Q: A binder has to displace water from a surface that mixes greasy side chains, charges and exposed backbone. What chemistry pays for that? The target is a GNAT family N-acetyltransferase, and the binder is a 70-residue miniprotein.

Target: MTLHIERSLDPTHEEREAILAPLRVYNAAHAGPAKPEPVALLVRDDHGEILGGLYGRVLDQWLFIELLSVPEQARGQGMGSRLMAMVEELAREKECVGIWLDTFSFQAPAFYTKLGYSEFGHIADYPPGHKRHFFQKRLINLE

Starting binder: MLTPREEAVAIFKSIVDRAIRAFDSGENEEEGRRLMEEAARFYEDYVERFGNNDDELIDAFADLIERYAF

Predicted complex (target, then binder):
Amino acid sequence: MTLHIERSLDPTHEEREAILAPLRVYNAAHAGPAKPEPVALLVRDDHGEILGGLYGRVLDQWLFIELLSVPEQARGQGMGSRLMAMVEELAREKECVGIWLDTFSFQAPAFYTKLGYSEFGHIADYPPGHKRHFFQKRLINLE
Amino acid sequence: MLTPREEAVAIFKSIVDRAIRAFDSGENEEEGRRLMEEAARFYEDYVERFGNNDDELIDAFADLIERYAF
């Protein structure tokens, strides 16, 4: 059997799934849950409209914070800090080891540092002239 | 005479104060955004030179971020 490598510069969903399928088999044999468990904290108005919040995924006892937004009308009132405190409670309820996230140098590295998150890495010039910072906070080994 | 670290903190606080005033005016959001970008660059340079254990600088920038981004 002859194998070859082909470039696909605008890959289809089916092409991506074909690459992912053997990884699912391998990972299921070596790790815990097979897929991420999504979680969210929703900021709603009196009419039930979602104006912002926090979206994350729990995988292998770590919670990745993917999205965090606060509606303009709630800024300056500590809403960001409240969302972070609530997701830490949620992570503890799900027995997570910790929480991790990334943020750009033009976004919010100081905000997460103030909340007790520690930078464990960064990529310079991502985008050029800026850094992408990676933060974590461990929850179950707090001494 | 201020140390280099103390001078940097004073400059940073001035940038933060000007950003707050620009945003609070309601007519200078572009200037406020520009000053936040300046604060972010200054913060990155400060941490590279002095480390990230200065609570005063961290608190000032985190408060600006939370007031106008979160």
């Amino acid at each position: 059997m002859t194998l070859h490598i082909e470039r696909s510069l605008d890959p289809t969903h089916e092409e991506r799934e074909a690459i992912l399928a053997p990884l699912r088999v391998y990972n299921a044999a070596h790790a815990g849950p097979a897929k991420p468990e999504p979680v969210a904290l929703l900021v709603r108005d009196d009419h039930g409209e979602i104006l912002g919040g926090l979206y994350g995924r729990v995988l292998d006892q770590w919670l990745f914070i993917e999205l965090l937004s606060v509606p303009e009308q709630a800024r300056g009132q500590g809403m960001g800090s409240r969302l972070m405190a609530m997701v830490e409670e949620l992570a503890r309820e799900k027995e997570c080891v910790g929480i991790w996230l990334d943020t750009f140098s033009f976004q919010a590295p100081a905000f997460y540092t103030k909340l007790g998150y520690s930078e464990f890495g960064h990529i310079a010039d991502y985008p050029p002239g800026h850094k992408r910072h990676f933060f974590q906070k461990r929850l179950i080994n707090l001494e | 005479m201020l140390t280099p670290r103390e001078e940097a903190v004073a400059i940073f606080k001035s940038i933060v104060d000007r950003a707050i005033r620009a945003f609070d005016s309601g007519e200078n959001e572009e200037e406020g955004r520009r000053l936040m970008e300046e604060a972010a660059r200054f913060y990155e340079d400060y941490v590279e030179r002095f480390g990230n254990n200065d609570d005063e600088l961290i608190d000032a920038f985190a408060d600006l971020i939370e007031r106008y981004a979160f």

A: Every structure and effect here is predicted, and none comes from measurement. At the outset, the binder has no reliable placement on the target.

Q: Then binder Ala69, in helix 3, has no defined partners. With A69L, would you expect a stronger or weaker binder?

A: Stronger, by prediction, and this candidate becomes the current lead. Leu69 rests against target Gln107, and its backbone hydrogen-bonds to target Arg75. The longer side chain probably reaches surface that alanine cannot.

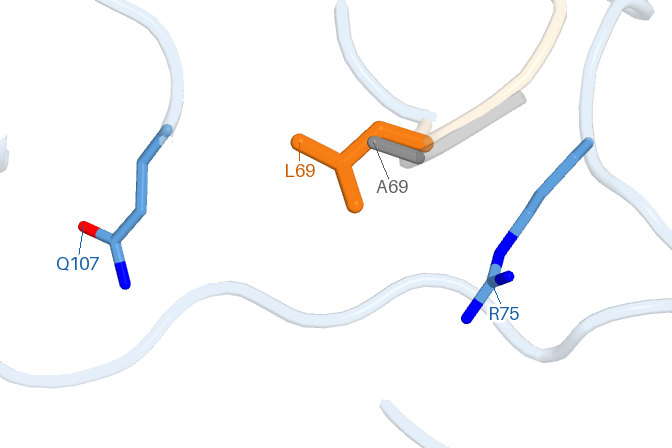
A69L near target Arg75 and Gln107, with the old side chain gray, the new one orange and target residues blue. The close-ups each come from a single predicted structure, whose polar contacts are dashed; the text follows the consensus of the predictions, so the two can differ.

Q: Binder Glu44, in helix 2, touches target Ser105 and hydrogen-bonds to target His133. Does E44K do anything to binding at all?

A: Yes, it greatly weakens predicted binding and is dropped. No dependable docking remains, suggesting that this spot suits an acid and rejects a positive charge.

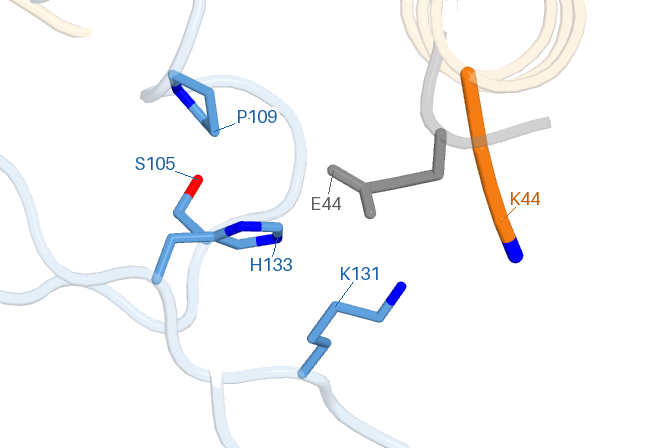
E44K near target Ser105, Pro109, Lys131 and His133.

Q: Binder Arg67, in helix 3, lies against target Gly76, their backbones hydrogen-bonded. Does R67G leave binding intact?

A: No, modelled binding is badly impaired, so arginine stays. The binder's placement becomes uncertain. Glycine could make the same backbone bond, but its flexibility may fray the helix end.

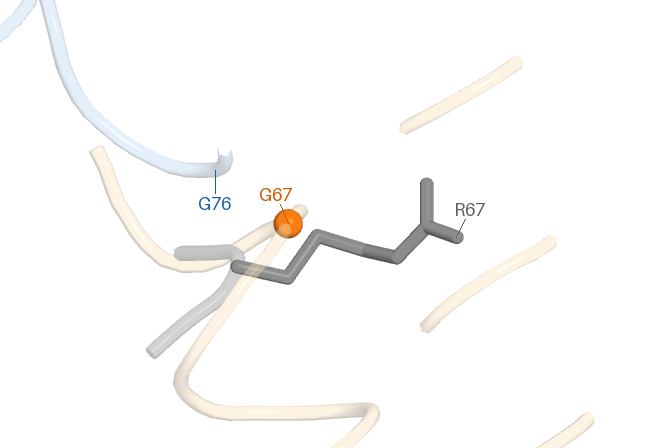
R67G laid onto the earlier design's pose, beside target Gly76.

Q: Binder Ile58, in helix 3, contacts target Thr113 and Lys114. Would I58V help or hurt the interaction?

A: It is predicted to help, and joins the current lead. Val58 keeps both partners. Farther along, the backbone of binder Tyr68 gains a hydrogen bond to target Arg75, while binder Arg67 leaves target Gly76. The smaller side chain may let the helix settle differently.

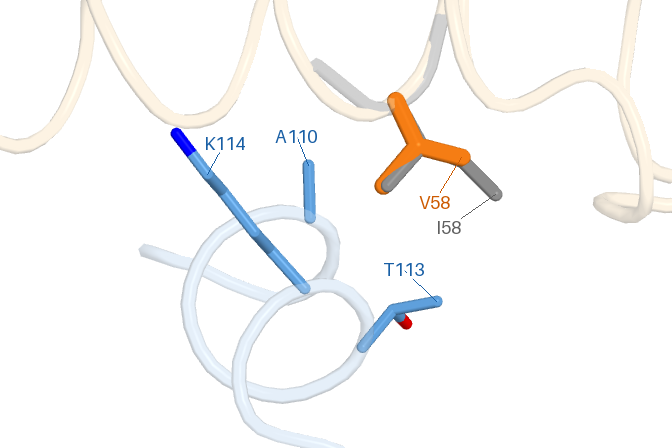
I58V near target Ala110, Thr113 and Lys114.

Q: Binder Glu48, in helix 2, forms a salt bridge with target Lys131. Is binding increased, decreased or unchanged by E48D?

A: Increased, as computed, and the replacement is kept. Asp48 makes the same bridge, so the contacts alone don't explain the gain. A shorter acid may give up less freedom on pairing.

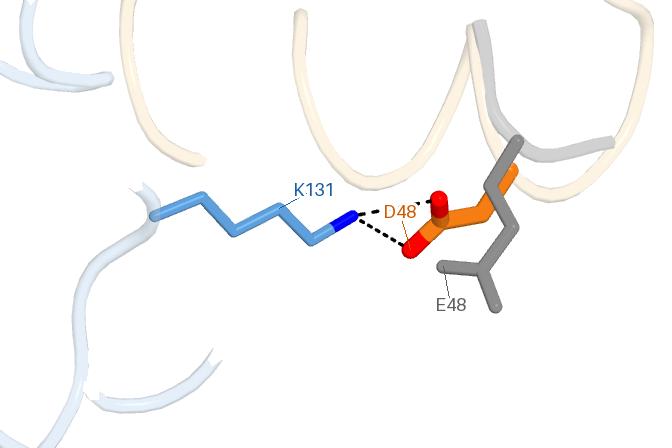
E48D beside target Lys131.

Q: Binder Leu69 touches target Gln107. The binder's terminal Phe70 nestles among target Leu68, Val70, Ala108 and Phe111, bonding backbone to backbone with target Gly80. Does L69G/F70L make the binder stickier?

A: No, far less sticky in the model, and both are discarded. Gly69 has no lasting contact. Leu70 touches only target Val70 and Phe111, and its backbone bond moves to that valine. Binder Glu66 trades its backbone bond with target Gly76 for contact with target Gly78. Reduced nonpolar burial is a plausible cause, though neither replacement is isolated.

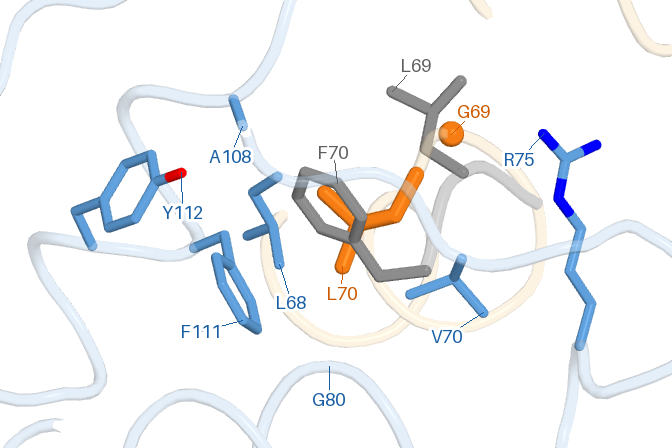
L69G/F70L near target Leu68, Val70, Gly80, Ala108 and Phe111.

Q: Binder Phe61, in helix 3, leans on target Ala110. Would you call the F61Q candidate stronger or weaker?

A: Weaker, by prediction, so the current lead stands. Gln61 still reaches that alanine, but binder Ile65 no longer does, hinting at looser local packing.

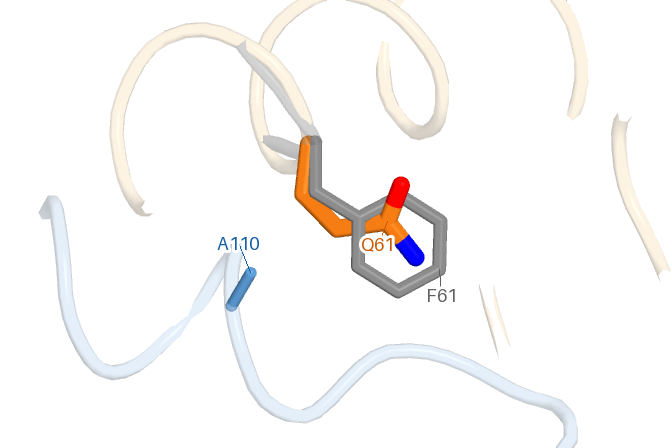
F61Q beside target Ala110.

Q: Binder Glu44 now pairs with target Lys131 as well as meeting target Ser105 and His133. Does E44H affect binding at all?

A: Yes, computed binding falls sharply, and glutamate stays. No convincing complex emerges. Histidine, like lysine, lacks the negative charge, so losing the acid could explain both results.

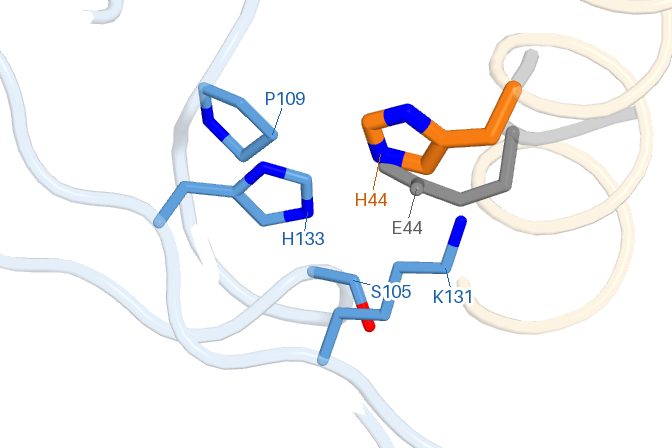
E44H near target Ser105, Pro109, Lys131 and His133.

Q: Binder Glu37, in helix 2, has no regular target partner. Does E37D leave binding intact?

A: Yes, predicted binding is essentially untouched, and the candidate is not adopted. Asp37 also stays out of the interface, which likely explains this. A salt bridge appears between binder Asp63 and target Lys114 without evident benefit.

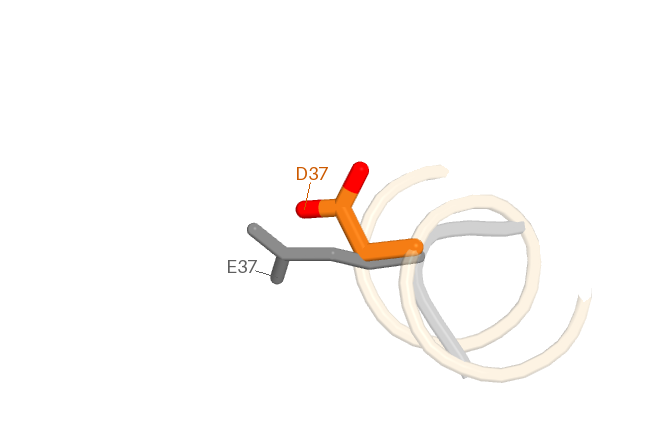
E37D, with no target residue close enough to draw.

Q: Binder Phe12, in helix 1, and Phe50, in helix 2, make no persistent target contact. Would F12H/F50Y help or hurt?

A: Neither, really, in the prediction, and the current lead is unchanged. Neither new ring engages the target, so their added polarity probably matters little to the interface.

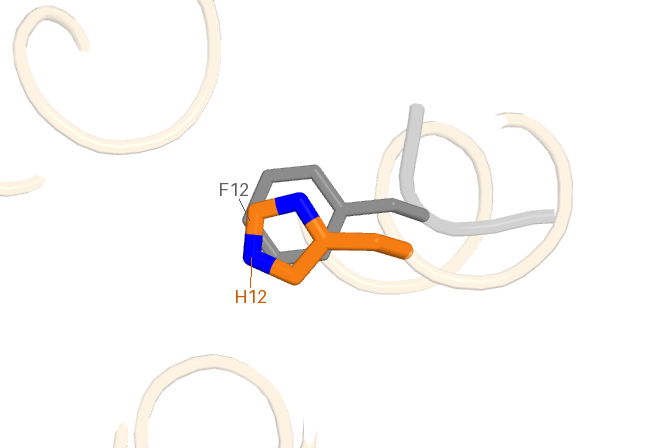
F12H, with no target residue close enough to draw.

Q: In helix 3, binder Ala62 touches target Ala110 and Lys114. Binder Glu66 lies against target Phe111 and hydrogen-bonds to target Gly76 and Ser81, while binder Leu69 meets target Gln107. How would you classify binding after A62Y/E66V/L69S?

A: Greatly decreased, as modelled, and all three are rejected. The binder has no settled position. Tyrosine may crowd the interface, valine cannot make side-chain hydrogen bonds, and serine offers little nonpolar surface, but the blame cannot be apportioned.

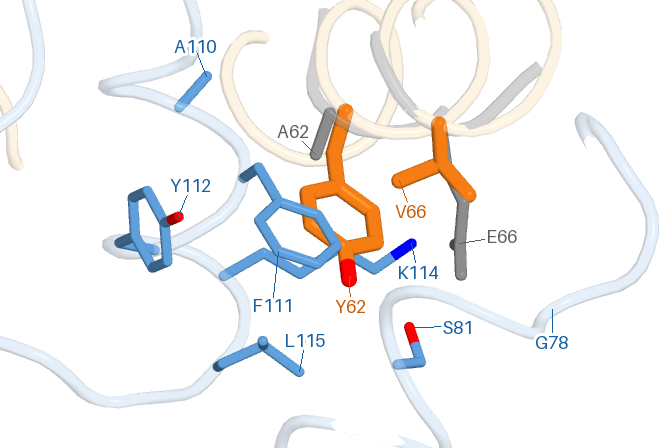
A62Y/E66V laid onto the earlier design's pose, near target Ser81, Ala110, Phe111 and Lys114.

Q: Binder Leu69 still rests on target Gln107. Does going back with L69A make the binder stickier?

A: No, it is predicted to be less sticky, so leucine remains. The Ala69 backbone bonds to target Arg75, but the contact with target Gln107 disappears, and binder Ile65 loses target Ala110. Leucine's reach again seems useful.

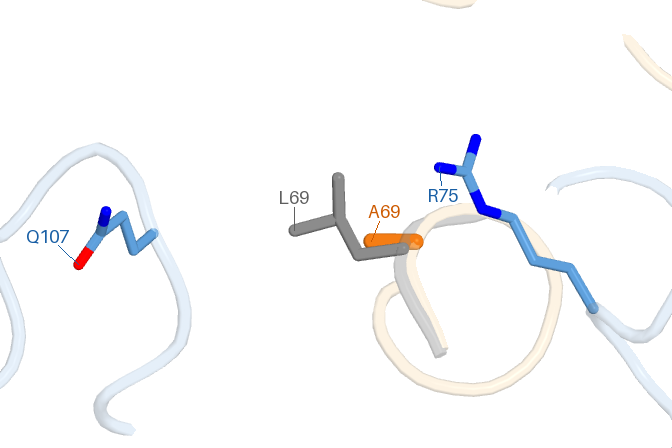
L69A near target Arg75 and Gln107.

Q: Binder Ile65, in helix 3, fits against target Ala108, Ala110 and Phe111. Would I65W give a stronger or weaker binder?

A: A much weaker one is expected, and it is set aside. Trp65 touches target Gln107 and Ala108. Binder Glu66 loses target Phe111 and binder Leu69 loses target Gln107, although binder Asp63 pairs with target Lys114. The bulky ring probably displaces its neighbours.

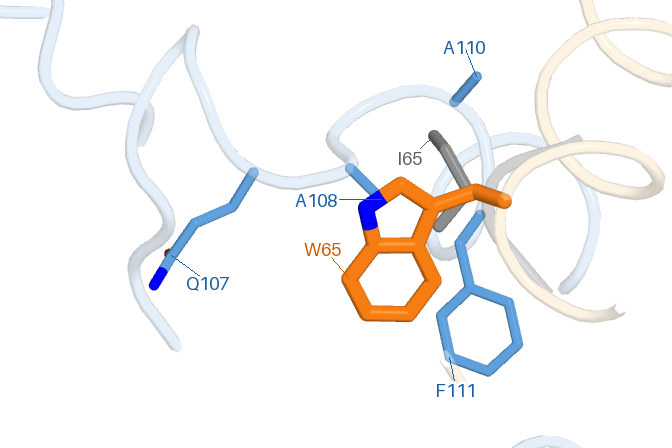
I65W near target Gln107, Ala108, Ala110 and Phe111.

Q: Binder Met36, in helix 2, has no stable target contact, and binder Phe61 touches target Ala110. Does M36R/F61Q do anything to binding?

A: Yes, it strengthens predicted binding, and both enter the current lead. Arg36 hydrogen-bonds to the backbone of target Gln107, Gln61 keeps target Ala110, and binder Asp59 gains contact with target Lys114. Since F61Q alone hurts the same design, the benefit likely comes from arginine, a long hydrogen-bond donor.

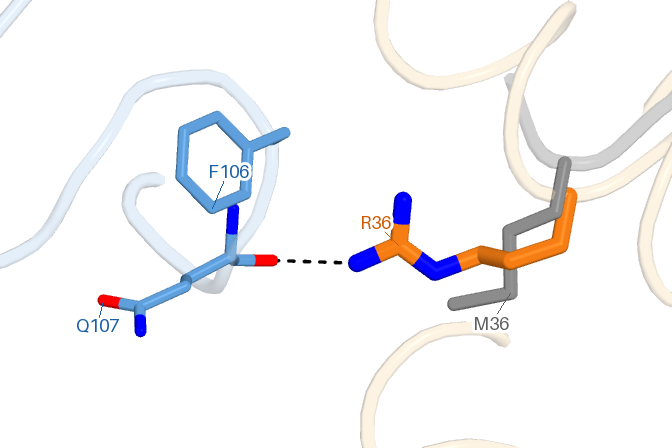
M36R near target Phe106 and Gln107.

Q: Binder Tyr43, in helix 2, also sits against target Ala110. Does Y43R leave binding intact?

A: No, it severely impairs computed binding, so tyrosine stays. Arg43 still touches that alanine, but binder Arg36 loses its bond to target Gln107. Target Lys114 loses binder Asp59 and pairs with binder Asp63. A charged group probably covers this nonpolar spot less well than a ring.

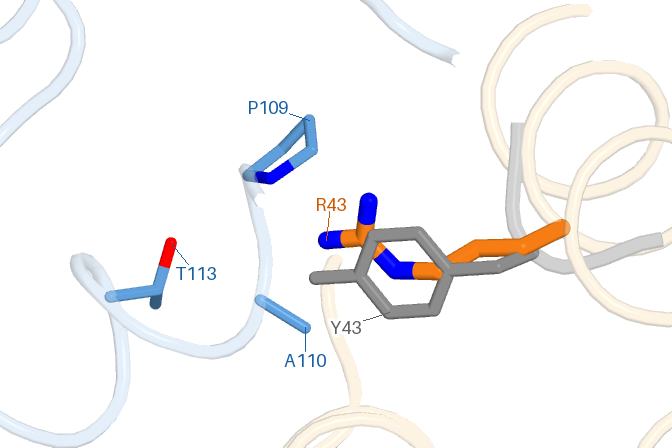
Y43R near target Pro109, Ala110 and Thr113.

Q: Binder Phe12 and Asp17, in helix 1, lack consistent target contacts, while binder Ala62 meets target Ala110 and Lys114. Would F12H/D17R/A62S help or hurt?

A: Help, according to the prediction, and all three are kept. His12 and Arg17 stay out of contact, and Ser62 keeps alanine's partners. Binder Glu29 no longer sits near target Glu72, possibly easing repulsion, but binder Arg36 loses its bond to target Gln107 and binder Asp59 its packing against target Lys114. The contacts give no clear explanation, and no single replacement earns the credit.

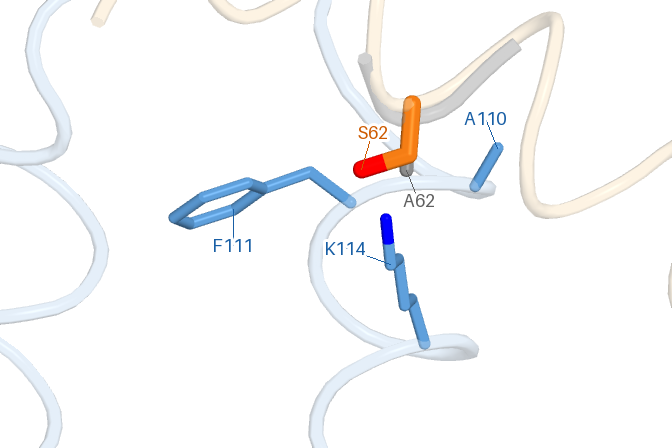
A62S near target Ala110, Phe111 and Lys114.

Q: Where does that leave the design?

A: That candidate is the best overall, with a confidently modelled interface and far better predicted binding than the start. It carries F12H/D17R/M36R/E48D/I58V/F61Q/A62S/A69L.

Final binder: MLTPREEAVAIHKSIVRRAIRAFDSGENEEEGRRLREEAARFYEDYVDRFGNNDDELVDAQSDLIERYLF

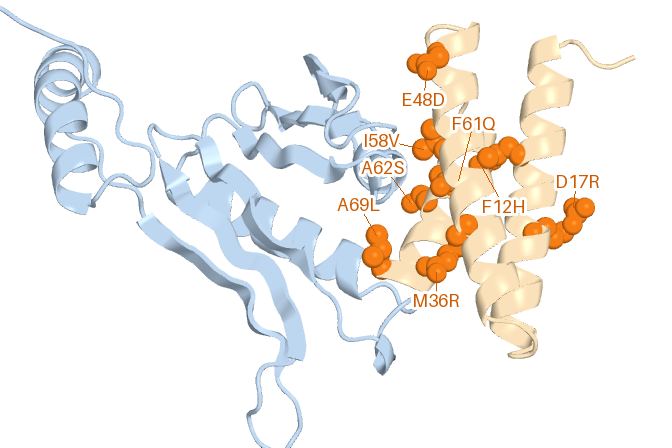
The final complex, with the target pale blue, the binder pale orange and side chains that differ from the start as orange spheres.

Q: What does this target want from a binder?

A: The predictions favor closely sized nonpolar side chains along helix 3 and its tail: Val58 against target Thr113 and Lys114, Ile65 against target Ala108, Ala110 and Phe111, and Leu69 against target Gln107. Binder Phe70 in its hydrophobic patch, Glu66 and a small residue at 62 also carry the interface, though they are varied only in combinations. Backbone hydrogen bonds tie the binder's end to target Arg75, Gly76 and Gly80.

On helix 2, the predictions favor acids facing target Lys131, glutamate at 44 and aspartate at 48, with Tyr43 covering target Ala110. Binder Arg36 appears helpful, although its hydrogen bond does not persist. They disfavor losing the acid at binder position 44, arginine at 43, tryptophan's bulk at 65, glycine at 67 and a shortened side chain at 69.